Student: The target is a zinc-finger domain-containing protein from Chloroflexota.

Target sequence: MQKVMMMLSNTQEVEMTCDEVFAVLDQFAELAARGEDVSHLMPLVKHHLDMCPDCQEEYKVLESIVQNIA

Starting binder: NPELEKEKEEIYRILIRIAKEDAWKVLKKLDLSEEEKRELKEMIIPAFINLVQMVKEAKLEKALDAAYRLQEEFMKAGSREEMKKVLEKYMQ

Predicted starting complex, target first:
Amino acid sequence: MQKVMMMLSNTQEVEMTCDEVFAVLDQFAELAARGEDVSHLMPLVKHHLDMCPDCQEEYKVLESIVQNIA
Amino acid sequence: NPELEKEKEEIYRILIRIAKEDAWKVLKKLDLSEEEKRELKEMIIPAFINLVQMVKEAKLEKALDAAYRLQEEFMKAGSREEMKKVLEKYMQ
């Protein structure tokens, strides 16, 4: 009972806010630039970026800069 | 020289943090149209790529000084035109 309720709560309660994504967006961009599997490592960030145009646009600026470091 | 490469890595992280926070703070503070935001973002990218190039060329003190000066000037800018003037200084 308790285990099933915790599993359901996790699927319903695990979404990030724009502020939470912004706080780690540079880490996400650095991992992606190294070729890490960010969809697996930071799935909540990836999900938010897929759903939020403003955060996606901020990511594109960071991505452009980070790609020039490599 | 592994110690030089470690110093470069530290400065790259500083540059990325400033670009992240400056882009977010400026765009929110200035209450810009979508076109104005796009224009400034297109200028932010090459400005910071030039700072990255300074780091690649081992001009570490210059790159760090420029990064913090740019951050300070962003905080003082109160209009799109002022932001454009600031960014233009670092795009060359």

Tutor: Every structure and every change in binding discussed here is computed rather than measured.

Student: The first trial is E21→R, in the binder's first helix. E21 only grazes the target's F22. What happens?

Tutor: The variant is predicted to bind far more weakly, and it has no reliable placement on the target. So light a contact does not explain that, though the charge reversal may matter. E21 stays.

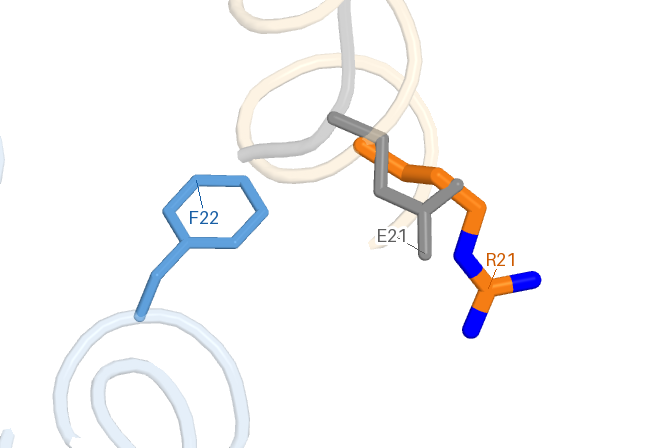
Binder edit E21→R near the target's F22, with the old side chain gray, the new one orange and target residues blue. In every panel, a dashed line is a polar contact in that particular model; a bond that most other predictions lack is treated as absent in the text.

Student: What about R13→L? That arginine, also in the first helix, brushes the target's E30.

Tutor: The calculation strongly disfavors it and cannot settle on a binding mode. Leucine removes a positive charge near an acidic residue, which may contribute, but the original contact is faint. R13 is kept.

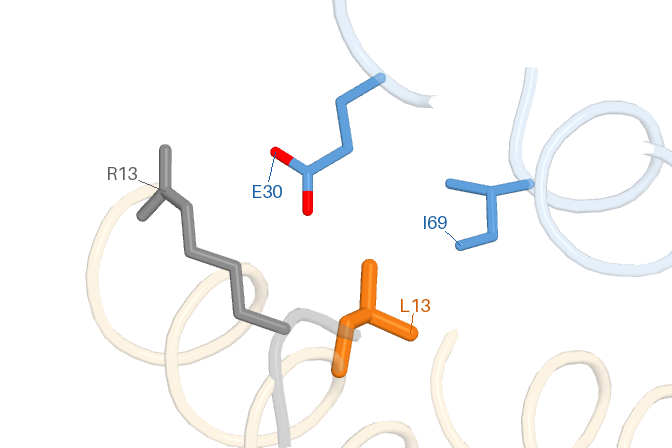
Binder edit R13→L, overlaid on the earlier pose, with the target's E30 and I69.

Student: E7→K changes a residue early in that helix with no lasting contact to the target.

Tutor: It is predicted to be highly deleterious, leaving the arrangement of the complex uncertain. The contacts offer no explanation, and the starting design remains the best design so far.

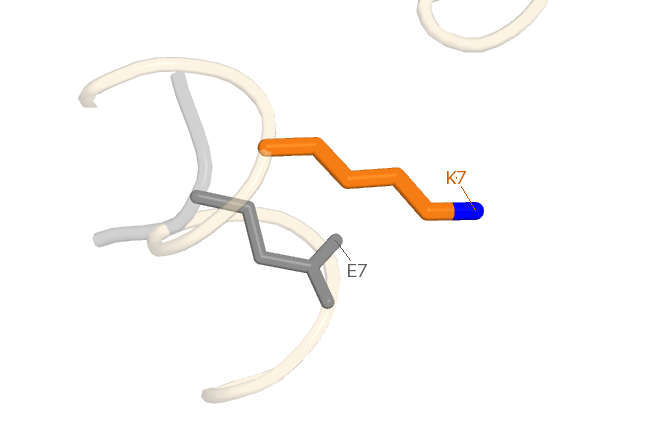
Binder edit E7→K, overlaid on the earlier pose, with no target residue close enough to draw.

Student: In the second helix, I45 rests against the target's V61 and S64. How does I45→S fare?

Tutor: Predicted binding is much weaker, with no dependable pose. Serine is small and polar, so it probably cannot cover the nonpolar V61 as isoleucine does. I45 stays.

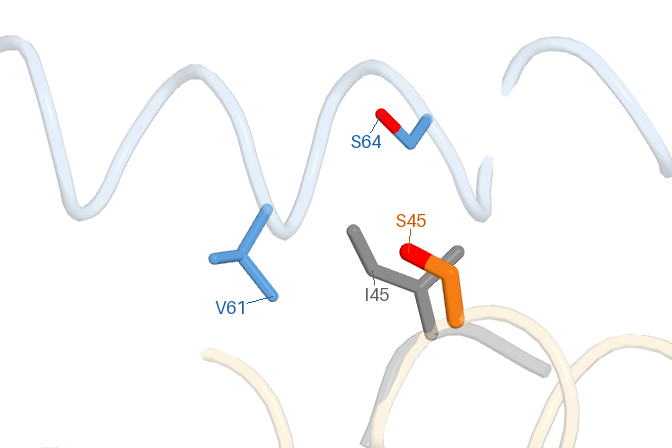
Binder edit I45→S, overlaid on the earlier pose, with the target's V61 and S64.

Student: And K41→E, one turn earlier? The lysine forms a salt bridge with the target's E57 and lies against V61.

Tutor: This is heavily disfavored by the calculation, and no clear docking emerges. Glutamate would turn an attraction to E57 into a repulsion, which is the likely cause. The lysine is retained.

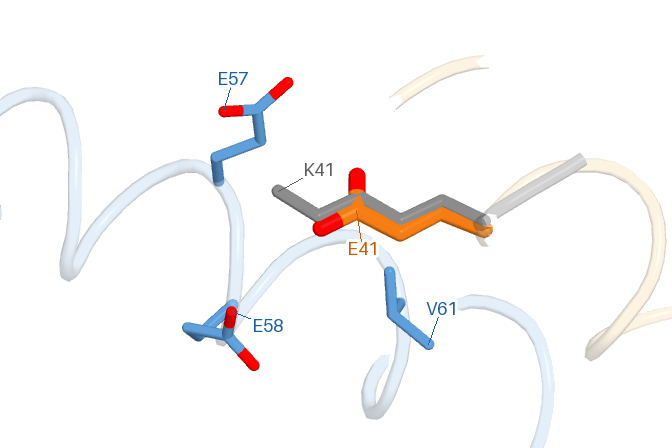
Binder edit K41→E, overlaid on the earlier pose, with the target's E57, E58 and V61.

Student: K20, in the first helix, hydrogen-bonds to the backbone of the target's F22 and A23, touches F22, D26 and L62, and forms a salt bridge with D26. What does K20→M do?

Tutor: It is predicted to weaken binding greatly, and the binder's position becomes uncertain. Methionine resembles lysine's long nonpolar stem but lacks its charged tip. That suggests the salt bridge and hydrogen bonds matter, so K20 stays.

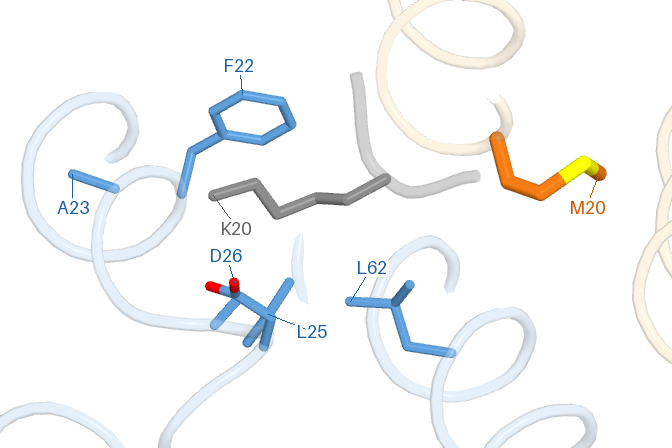
Binder edit K20→M, overlaid on the earlier pose, with the target's F22, A23, L25, D26 and L62.

Student: Next is W24→Y, a turn further on, where the tryptophan leans on the target's F22 and E58.

Tutor: The variant is predicted to bind more weakly. The binder shifts, and Y24 just skims the target's N68. Binder K41 loses its salt bridge to E57, while binder E34 moves away from that same like-charged residue. Tyrosine apparently fails to hold the ring's original place in this design, and W24 is kept.

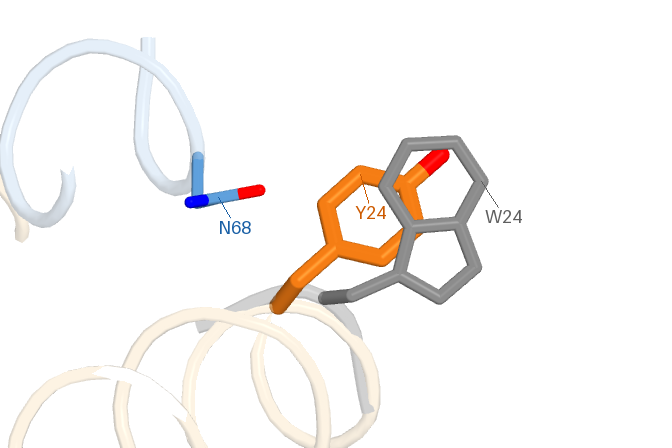
Binder edit W24→Y, with the old binder overlaid on the new pose and the target's N68 drawn.

Student: What of K20→T, replacing the lysine that reaches the target's D26 and the backbone of F22 and A23?

Tutor: The calculation disfavors it by a wide margin and yields no trustworthy pose. Threonine can hydrogen-bond, but it is short and uncharged. Like methionine, it presumably cannot stand in for a positive group at the end of a long chain. K20 remains.

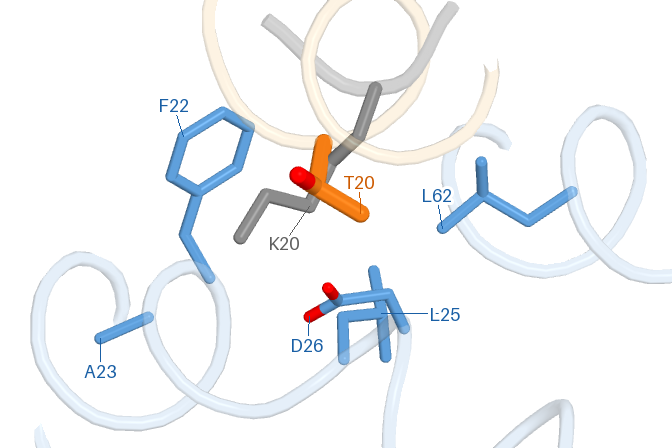
Binder edit K20→T, overlaid on the earlier pose, with the target's F22, A23, L25, D26 and L62.

Student: K56, in the second helix, hydrogen-bonds to the backbone of the target's N68 and touches I69. How about K56→Y?

Tutor: That is predicted to be deleterious. Y56 makes no persistent contact with the target. Elsewhere, binder V52 picks up N68 and binder E34 moves away from E57, but these apparently do not compensate. The flexible lysine probably reaches that backbone more easily than a rigid ring can, and it stays.

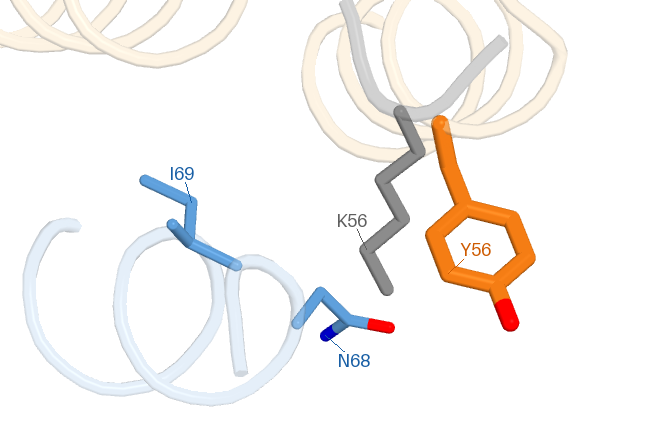
Binder edit K56→Y with the target's N68 and I69.

Student: Then there is L27→N, in the first helix. The leucine has no consistent contact with the target.

Tutor: This variant is predicted to bind far more tightly and becomes the best design so far. N27 sits against the target's D54, hydrogen-bonds to its backbone, and also hydrogen-bonds to E58. The binder's I16 gains contact with I65, its A23 with E58 and its W24 with C18, while K20 loses the bond to the target's A23 backbone. The likely reason is that an amide can donate hydrogen bonds to an acidic patch where leucine has little to offer.

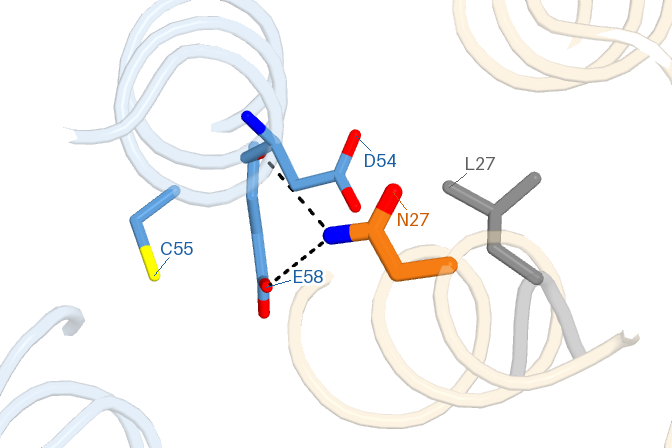
Binder edit L27→N, with the old binder overlaid on the new pose and the target's D54, C55 and E58 drawn.

Student: With N27 carried forward, what does K20→W do? The lysine still bonds to the target's F22 backbone, pairs with D26 and touches L62.

Tutor: Binding is predicted to be much weaker, without a reliable pose. Tryptophan's bulk may be hard to fit, but what it shares with methionine and threonine is the missing positive charge. That is the simplest reading of all three, and K20 is kept.

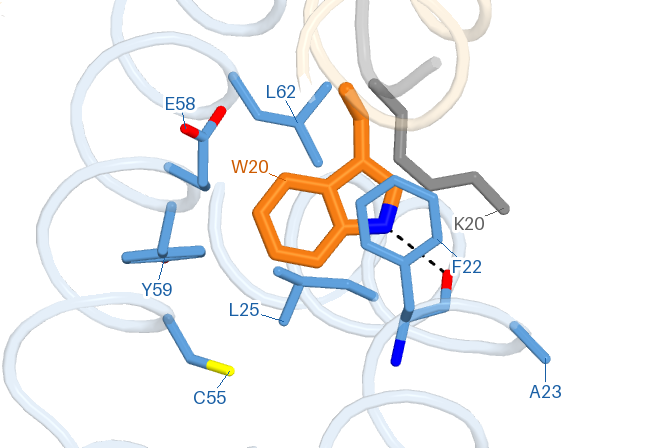
Binder edit K20→W with the target's F22, A23, L25, C55, E58, Y59 and L62.

Student: I16, in the first helix, nestles among the target's D26, I65, V66 and I69. What is the result of I16→H?

Tutor: The edit is strongly disfavored by the calculation, and the complex has no well-defined arrangement. Those neighbors are mostly nonpolar, so a flat, polar ring probably fits poorly among them. I16 stays.

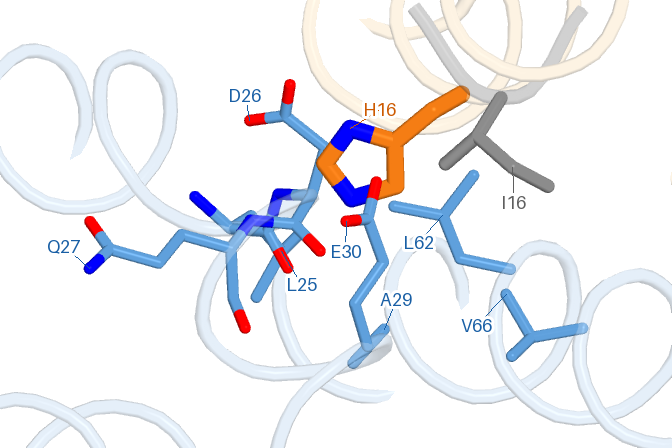
Binder edit I16→H, overlaid on the earlier pose, with the target's L25, D26, Q27, A29, E30, L62 and V66.

Student: I44 lies against the target's V61 from the second helix. And I44→L?

Tutor: It is predicted to be very deleterious, with the binder's placement left in doubt. The two side chains match in size and differ in branching, so shape may matter, although the contact alone does not explain so large an effect. I44 is retained.

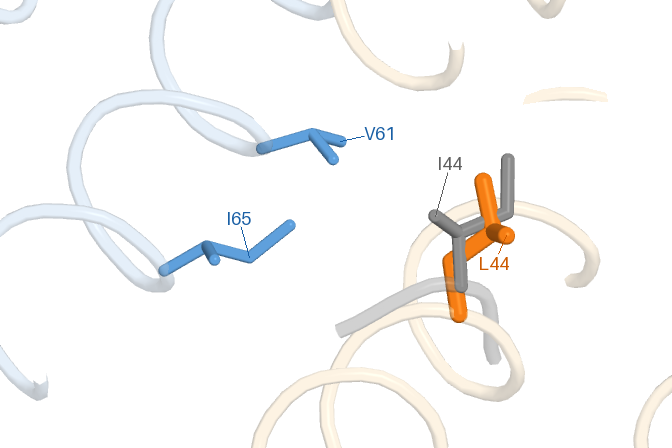
Binder edit I44→L, overlaid on the earlier pose, with the target's V61 and I65.

Student: R17→Q changes an arginine in the first helix that makes only glancing contact with the target's D26.

Tutor: This one is predicted to bind far more weakly. Q17 has no stable contact with the target. Binder K41 gains a salt bridge to E58, but I16 loses I65, and N27 loses its hydrogen bonds to D54 and E58. The arginine's charge may help position the helix so that those contacts can form. R17 stays.

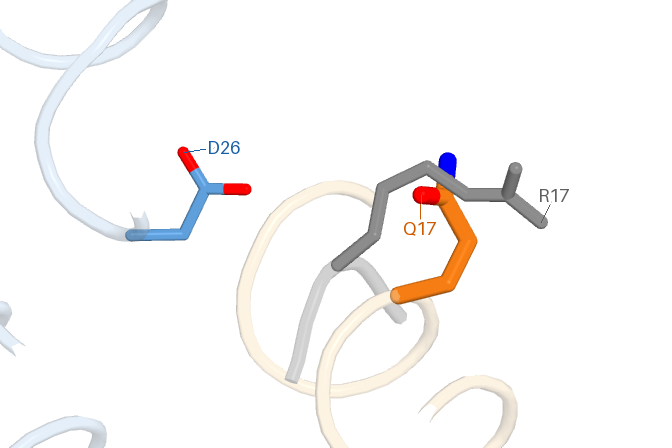
Binder edit R17→Q with the target's D26.

Student: In the best design so far, R38 in the second helix forms a salt bridge with the target's E57. What happens with R38→M?

Tutor: The calculation disfavors it sharply and finds no convincing pose. Methionine cannot pair with glutamate, so as at position 41, a positive charge near E57 seems useful. The arginine is kept.

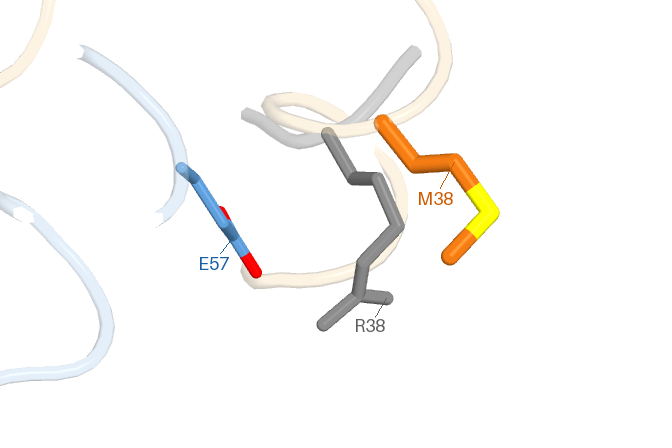
Binder edit R38→M, overlaid on the earlier pose, with the target's E57.

Student: W24 now contacts the target's C18, D19 and F22. How does W24→H fare?

Tutor: It is predicted to be beneficial, so the best design so far now carries H24 alongside N27. The histidine rests against the target's F22 and E58 and hydrogen-bonds to E58. Binder R13 also settles against E30, and I16 reaches L62. A compact ring probably places its polar nitrogen well for E58 while staying beside F22. Tyrosine can donate a hydrogen bond too, so geometry may be the difference, though it was tried before N27 was present.

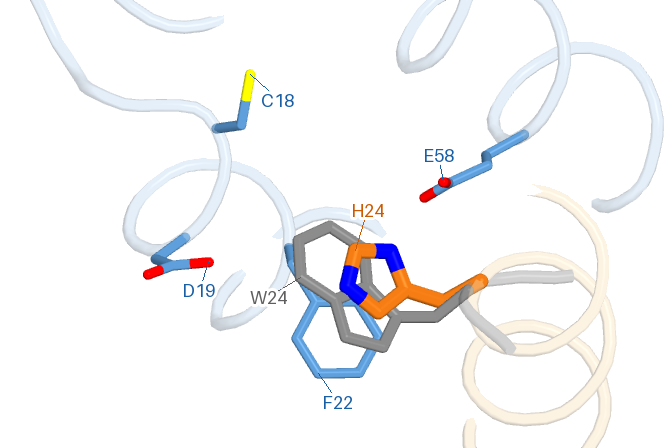
Binder edit W24→H with the target's C18, D19, F22 and E58.

Student: What about V52→S? This valine in the second helix touches the target's I69.

Tutor: Predicted binding drops steeply, and no pose can be trusted. As at position 45, serine likely removes nonpolar surface that the target's side chain needs as a partner. V52 stays.

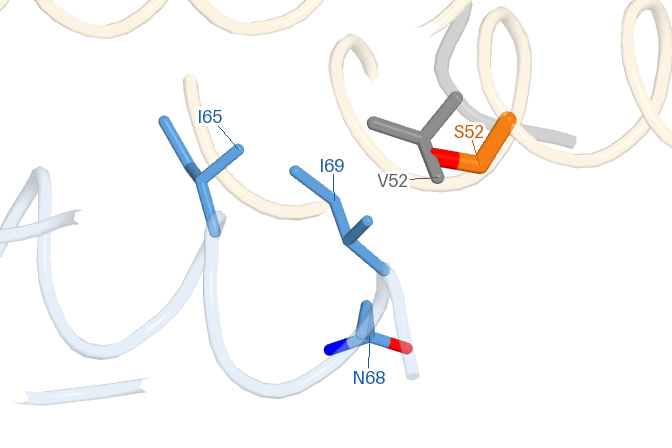
Binder edit V52→S, overlaid on the earlier pose, with the target's I65, N68 and I69.

Student: And H24→L, replacing the histidine that touches the target's F22 and hydrogen-bonds to E58?

Tutor: The variant is predicted to bind much more weakly. The binder adopts a different pose, in which L24 has no lasting target contact. Leucine offers neither a ring for F22 nor a side-chain donor for E58, which plausibly accounts for the loss. H24 is kept.

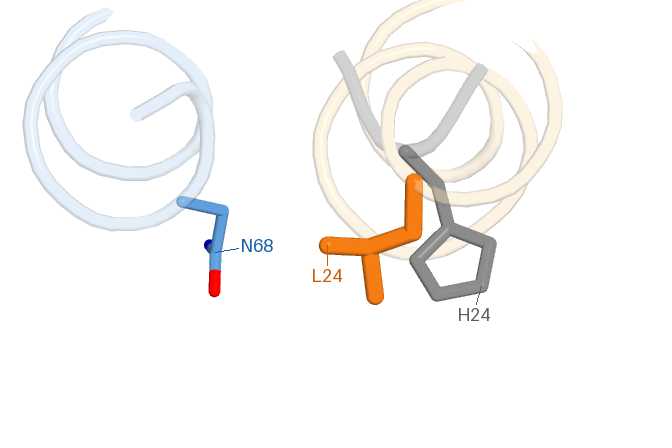
Binder edit H24→L, with the old binder overlaid on the new pose and the target's N68 drawn.

Student: Which design comes out best overall?

Tutor: The one carrying W24→H/L27→N. It is predicted to bind far more tightly than the starting design, with a confidently modelled interface.

Final binder: NPELEKEKEEIYRILIRIAKEDAHKVNKKLDLSEEEKRELKEMIIPAFINLVQMVKEAKLEKALDAAYRLQEEFMKAGSREEMKKVLEKYMQ

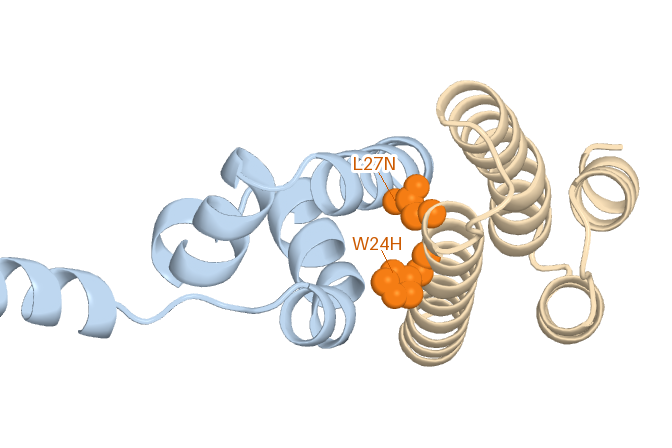
The whole final complex, with the target pale blue, the binder pale orange and the side chains that differ from the start as orange spheres.

Student: So what does this target want from a binder?

Tutor: The predictions favor nonpolar side chains along the target's helical stretch from V61 to I69. Binder I16 meets L62, I65, V66 and I69, while I44 and I45 cover V61 and V52 meets I69. Y12, F48 and I49 also contact this stretch, but no trial tests them.

Around that patch, the predictions favor positive charges and hydrogen-bond donors. Binder K20 pairs with the target's D26 and bonds to the F22 backbone, K41 pairs with E57, and K56 reaches the N68 backbone. Arginines at 13, 17 and 38 are preferred to the neutral replacements tried. The predicted gains come from compact polar side chains, with N27 bonding to the D54 backbone and both N27 and H24 bonding to E58.

The calculation argues against polar replacements in the nonpolar patch, against removing or reversing those positive charges, and against tyrosine or leucine at position 24. Even I44→L and the charge reversals at binder positions 7 and 21 are strongly disfavored, so neither a conservative edit nor a lack of close contact guarantees that predicted binding will hold.